# Shaping a nanobody against a pentapeptide repeat protein

The target, a pentapeptide repeat protein from the Terrabacteria group: MGKNLKTSDFRGANFRGAYLIAADLRDSDFRMAEMIGADMRDADVRGADFSNSLFLTQVQINAAKGDSKTKLPPGIKHPLHWS

The starting nanobody (VHH): QVKLQESGGGLVQPGESLTLSCAVSVRFGRILRMGWYRQAPGKQREMVASITSGGYTAYLDSVKGRFTVSRDNTKNTVKLQMNSLKPEDTAIYYCNALLDLEGVPVEYWGQGTQVTVSS

The site consists of loops near the target's N-terminus. The binder's CDR2 follows the target from D9 to N14, making hydrogen bonds to its backbone. CDR1 meets target S8 and N14 to R16, while CDR3 reaches target L5, F10 and Y19. Numbering runs sequentially along each chain and follows no antibody scheme.

Every statement about binding is inferred from predicted structures, with nothing measured. Each mutant changes the binder and is compared with the reference, the best design so far.

## CDR2 and the hydrophobic patch

What does Y56->I/L98->G do, given that Y56 rests on target R11, G12 and M32, and L98 on target L5 and F10? The predicted effect is negative. The mutant cannot be placed reliably, so its contacts are unknown. Losing both a broad ring and a leucine side chain plausibly leaves less surface buried.

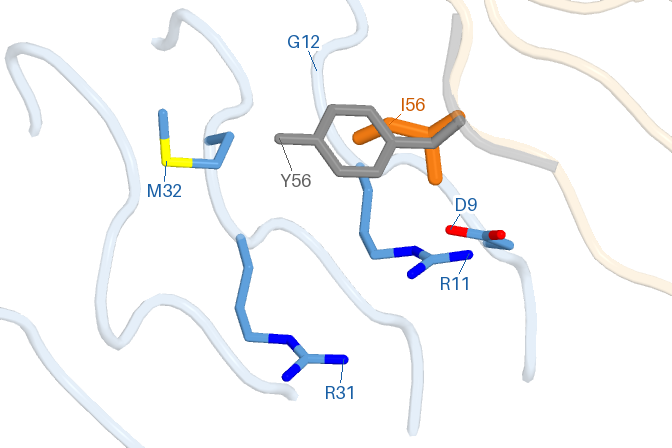
Y56->I near target R11, G12 and M32, with the old side chain gray, the new one orange and target residues blue. The close-ups each come from a single predicted structure, whose polar contacts are dashed; the text counts only contacts that most of the models share.

How does Y56->E/V106->Q fare, putting an acid where the ring meets target R11 and an amide where valine grazes target K3? It is predicted to impair binding. No dependable arrangement emerges. Glutamate could in principle pair with arginine, but an exposed charge pair may not repay the lost packing.

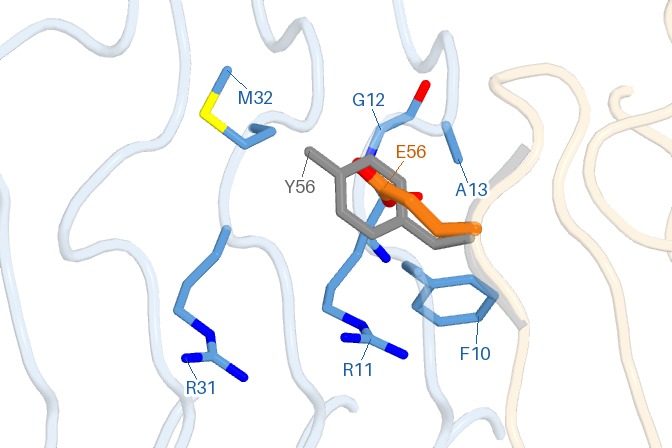
Y56->E beside target R11, G12, R31 and M32.

Binder L32 lies against target F15, while T52 covers target D9, F10 and R11 and bonds to the R11 backbone. What follows from L32->K/T52->S? Binding is predicted to suffer, and the geometry is uncertain. Lysine would bring charge to an aromatic surface, and serine lacks threonine's methyl group; either could be responsible.

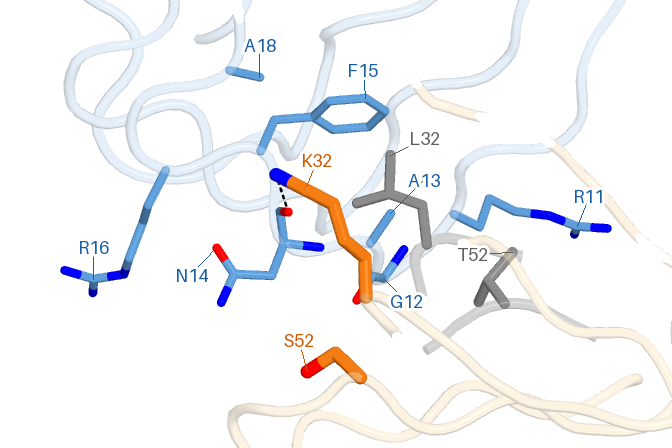
L32->K/T52->S with target R11, A13, N14 and F15.

What about Y56->M/G103->N, which replaces the ring on target R11, G12 and M32 and a glycine bonded backbone to backbone with target Y19? This mutant has a negative predicted effect and no clear docking position. Flexible methionine may be a poor substitute for a flat ring, though asparagine could contribute too.

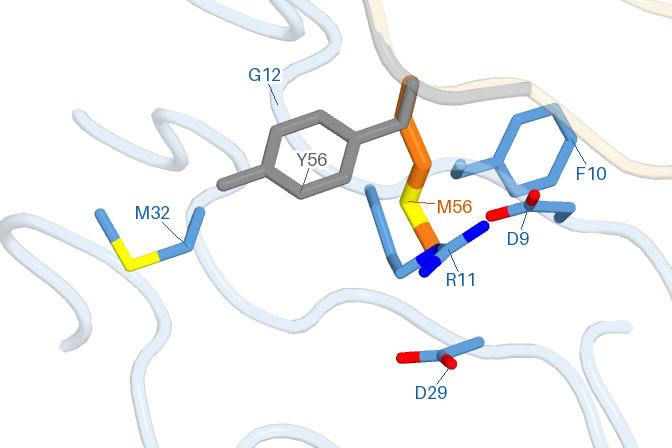
Y56->M among target R11, G12 and M32.

## Around the target's F15, Y19 and R11

Where does L32->V/G103->Y lead, shortening the side chain on target F15 and adding a ring at the backbone bond to target Y19? It is predicted to improve binding, and both changes enter the reference. V32 still meets F15, while Y103 keeps the bond and leans on target R16, G17 and Y19.

Nearby, T52 gains target A13, L98 gains target F15, and R30 trades its bond to the target's R16 backbone and its packing on N14 for another hydrogen bond to N14. Broader packing may explain the gain, but neither change can claim it alone.

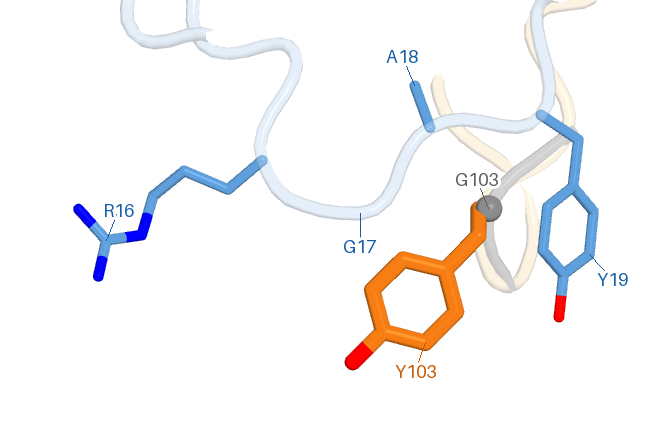
G103->Y alongside target R16, G17, A18 and Y19.

Binder S53 bonds to the backbone of target N14, and Y56 still covers target R11, G12 and M32. What comes of S53->R/Y56->F? The predicted effect is strongly negative, with no trustworthy placement. Arginine may crowd a close backbone contact, so the cost of removing tyrosine's hydroxyl remains unknown.

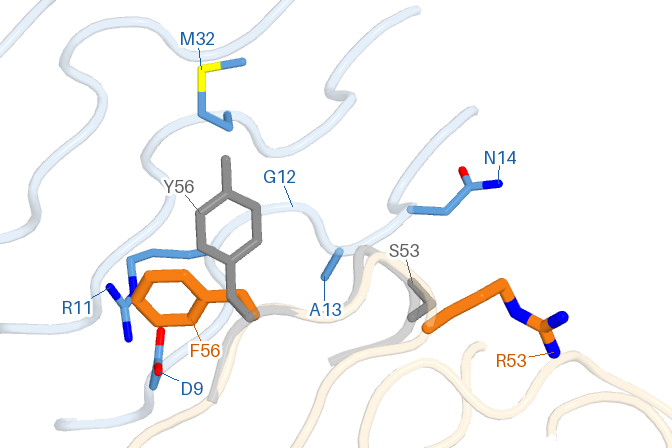
S53->R/Y56->F with target R11, G12, N14 and M32.

And R33->K/Y56->R, where R33 bonds to target S8 and touches F10, and Y56 lies along target R11? It is predicted to impair binding severely. The new contacts are unresolved, but an arginine facing R11 could be repelled, and lysine lacks the flat, branched tip of R33.

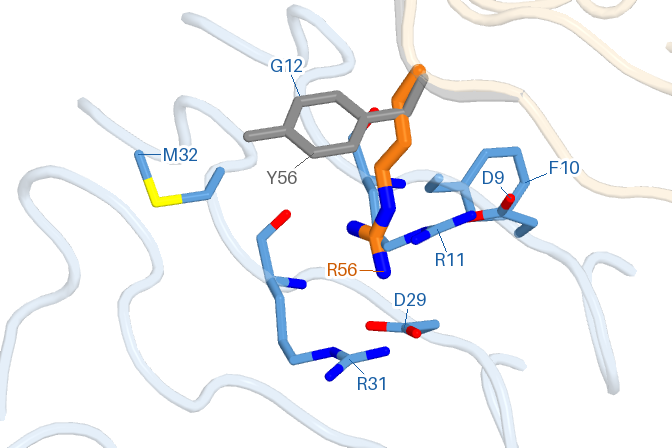
Y56->R near target D9, R11, R31 and M32.

In CDR3, D100 only brushes target R16, and P105 skims target K3, A18, Y19 and L20. What happens with D100->A/P105->M? The predicted effect is strongly positive, and this mutant becomes the reference. M105 settles against target F15 and L20, while A100 hardly reaches target A18.

R30 recovers its earlier contacts and V32 adds target F10, although R33, L98 and Y103 let go of target S8, F15 and G17, respectively. Methionine filling out a hydrophobic patch is a likely explanation, but removing the aspartate may also matter.

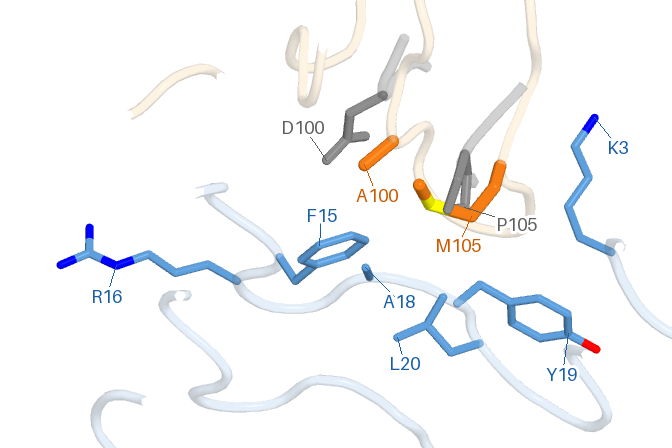
D100->A/P105->M with target F15, R16, A18 and L20.

## The aromatic center and its borders

Binder V32 now spans target F10 and F15, and T52 nestles against target F10, R11 and A13 with its backbone bond intact. How does V32->T/T52->W compare? Predicted binding is greatly impaired, and no convincing complex forms. Tryptophan is probably too bulky here, and threonine at 32 would put a hydroxyl against nonpolar rings.

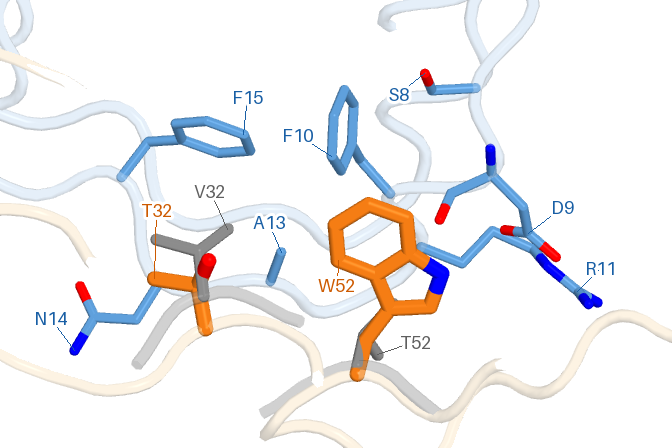
V32->T/T52->W amid target F10, R11, A13 and F15.

What is the effect of R30->Q/Y56->W, when R30 both bonds to and lies against target N14 and R16, and Y56 touches target R11, G12 and M32? The prediction is negative. Q30 keeps the backbone bonds but loses the packing and the bond to N14's side chain, while W56 holds only R11. Thinner contact at both positions may account for it.

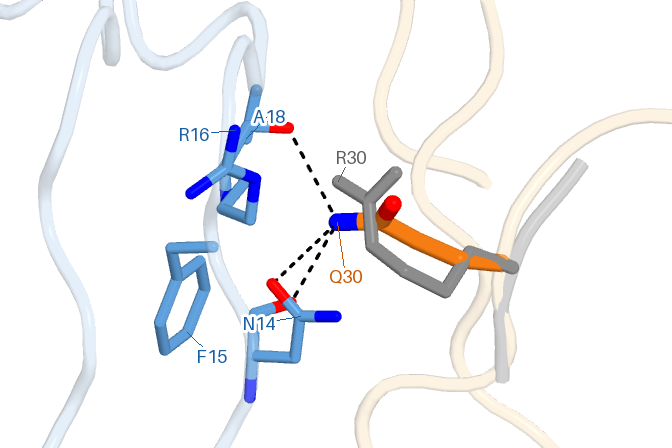
R30->Q beside target N14, F15 and R16.

What if Y56->S/M105->N puts small polar groups in place of the ring on target R11 and the methionine on target F15 and L20? The pair is predicted to impair binding sharply. Its position on the target is uncertain, but both changes presumably strip away useful packing surface.

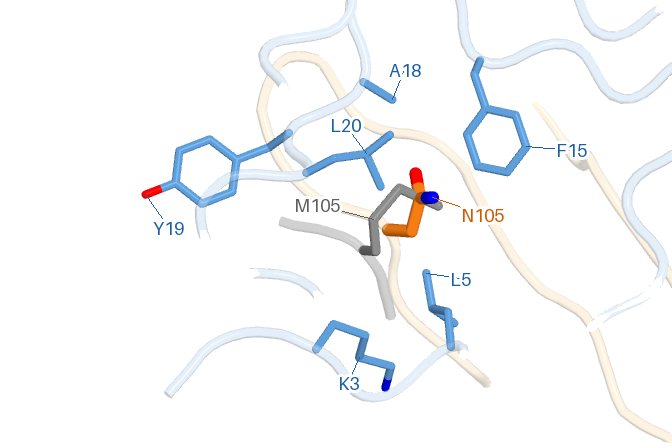
M105->N near target L5, F15 and L20.

How does the interface respond to Y56->W/L98->W, enlarging the residue on target R11, G12 and M32 and the one on target L5 and F10? The predicted effect is negative. W56 loses G12, and W98 touches target N4 and L5 but leaves F10. V32 also loses target F10, while R33 gains a bond to the target's D9 backbone. The larger rings seem to fit these surfaces less closely.

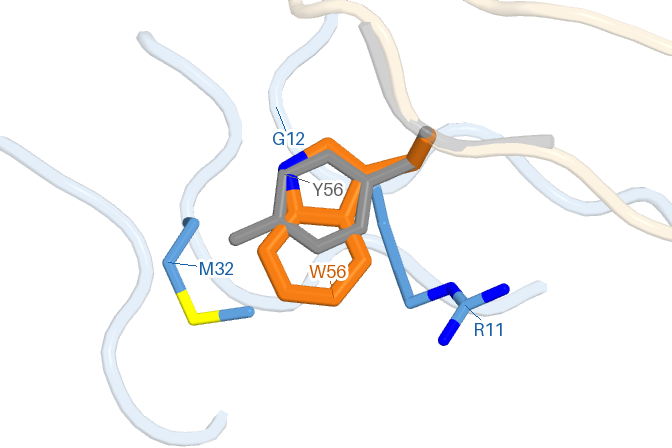
Y56->W with target R11, G12 and M32.

## The CDR3 edge and the loop around the target's F10

Binder Y103 now makes only glancing contact with target Y19, while Y56 remains on target R11, G12 and M32. What does Y56->L/Y103->W bring? A large negative effect is predicted, without a reliable structure to explain it. Leucine may not reproduce tyrosine's flat face, though the bulk at 103 cannot be excluded as a cause.

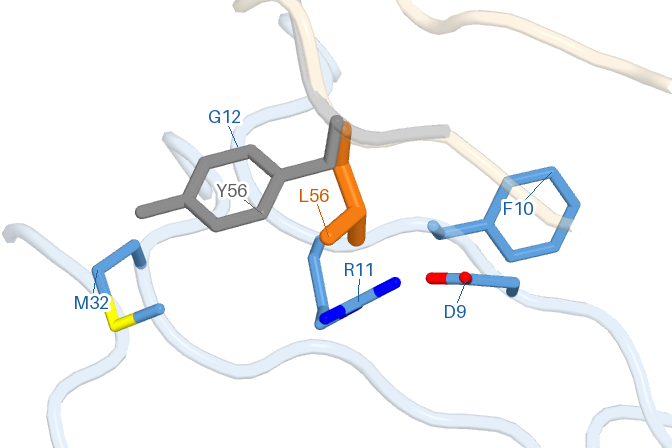
Y56->L next to target R11, G12 and M32.

Does E102->D/Y103->G matter, with both old residues just grazing target Y19? The predicted effect is about neutral, so the reference keeps E102 and Y103. D102 stays peripheral, G103 bonds to the Y19 backbone, and V104 rests on Y19, while V32 loses target F10 and M105 loses target L20. The ring at 103 appears dispensable in this setting.

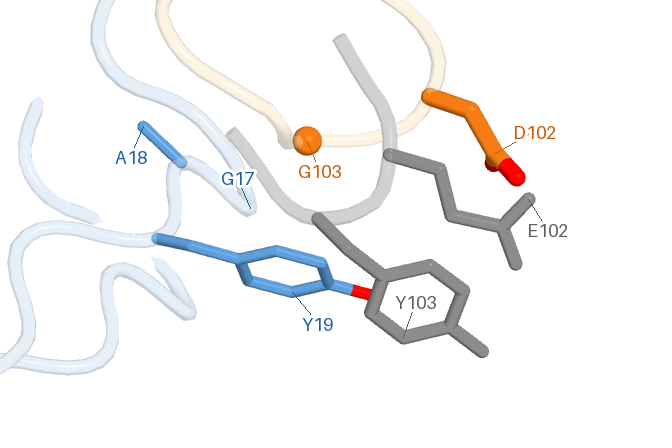
E102->D/Y103->G by target G17, A18 and Y19.

With R33 lying on target F10 and G54 bonded through its backbone to target G12, what does R33->K/G54->D do? It is predicted to impair binding. Both contacts survive, K33 adds a bond to the target's D9 backbone, and D54 presses on G12. V32 loses target F10, but it does so in the neutral mutant too, so the contacts do not explain this result.

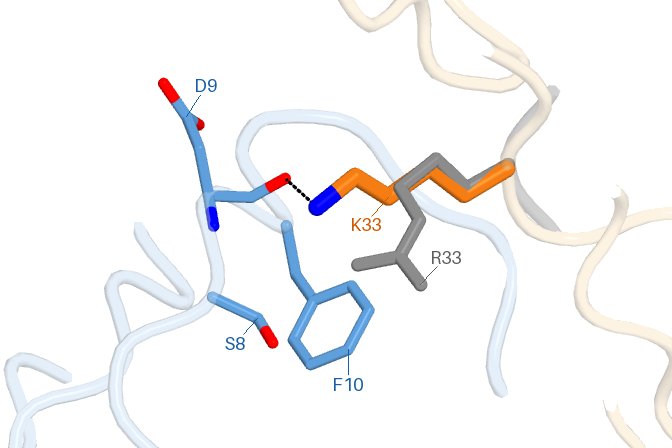
R33->K beside target S8, D9 and F10.

What results from V32->K/Y56->S, replacing the valine on target F10 and F15 and the tyrosine on target R11, G12 and M32? The predicted effect is heavily negative, and the mutant finds no well-defined position. Burying a charge and removing a ring are both plausible costs.

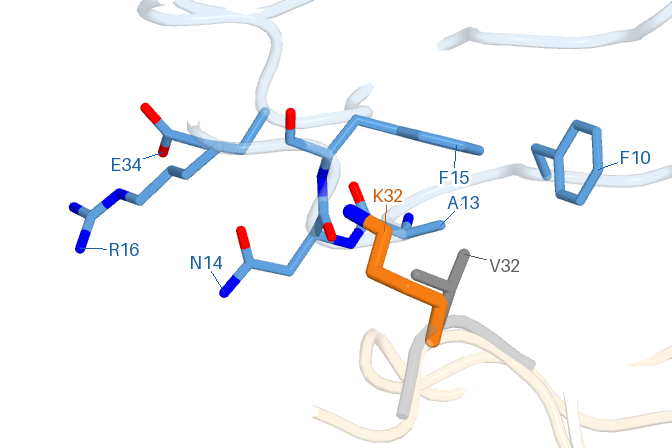
V32->K near target F10, A13 and F15.

## The whole interface

The best design carries L32->V/D100->A/G103->Y/P105->M. It is predicted to bind far better than the starting nanobody, with moderate confidence in the modelled interface.

Its sequence: QVKLQESGGGLVQPGESLTLSCAVSVRFGRIVRMGWYRQAPGKQREMVASITSGGYTAYLDSVKGRFTVSRDNTKNTVKLQMNSLKPEDTAIYYCNALLALEYVMVEYWGQGTQVTVSS

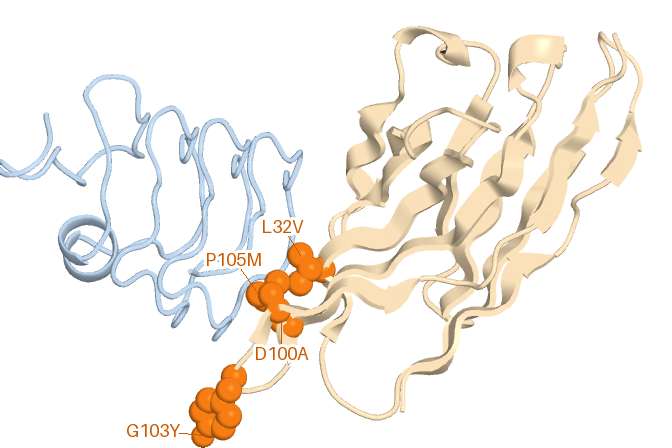
The final complex, with the target pale blue, the binder pale orange and side chains that differ from the start as orange spheres.

Because the changes come in pairs, preferences at single positions remain inferences. The predictions favor medium-sized hydrophobic side chains over the target's L5, F10, F15 and L20: valine at binder position 32, leucine at 98 and methionine at 105. Beside them, R33 lies on target F10, and R30 supplies both hydrogen bonds and packing at target N14 and R16.

In CDR2, they favor compact T52, S53 and G54 along the target's backbone, supported by T57 at target R11 and A58 at target D9. Tyrosine suits position 56, over target R11, G12 and M32, and every mutant replacing it is predicted to bind less well. Binder positions 102 and 103 look more tolerant.

The predictions argue against polar or charged residues at 32, bulk at 52 or 53, aspartate at 54, either extreme of size at 98, and a small polar residue at 105.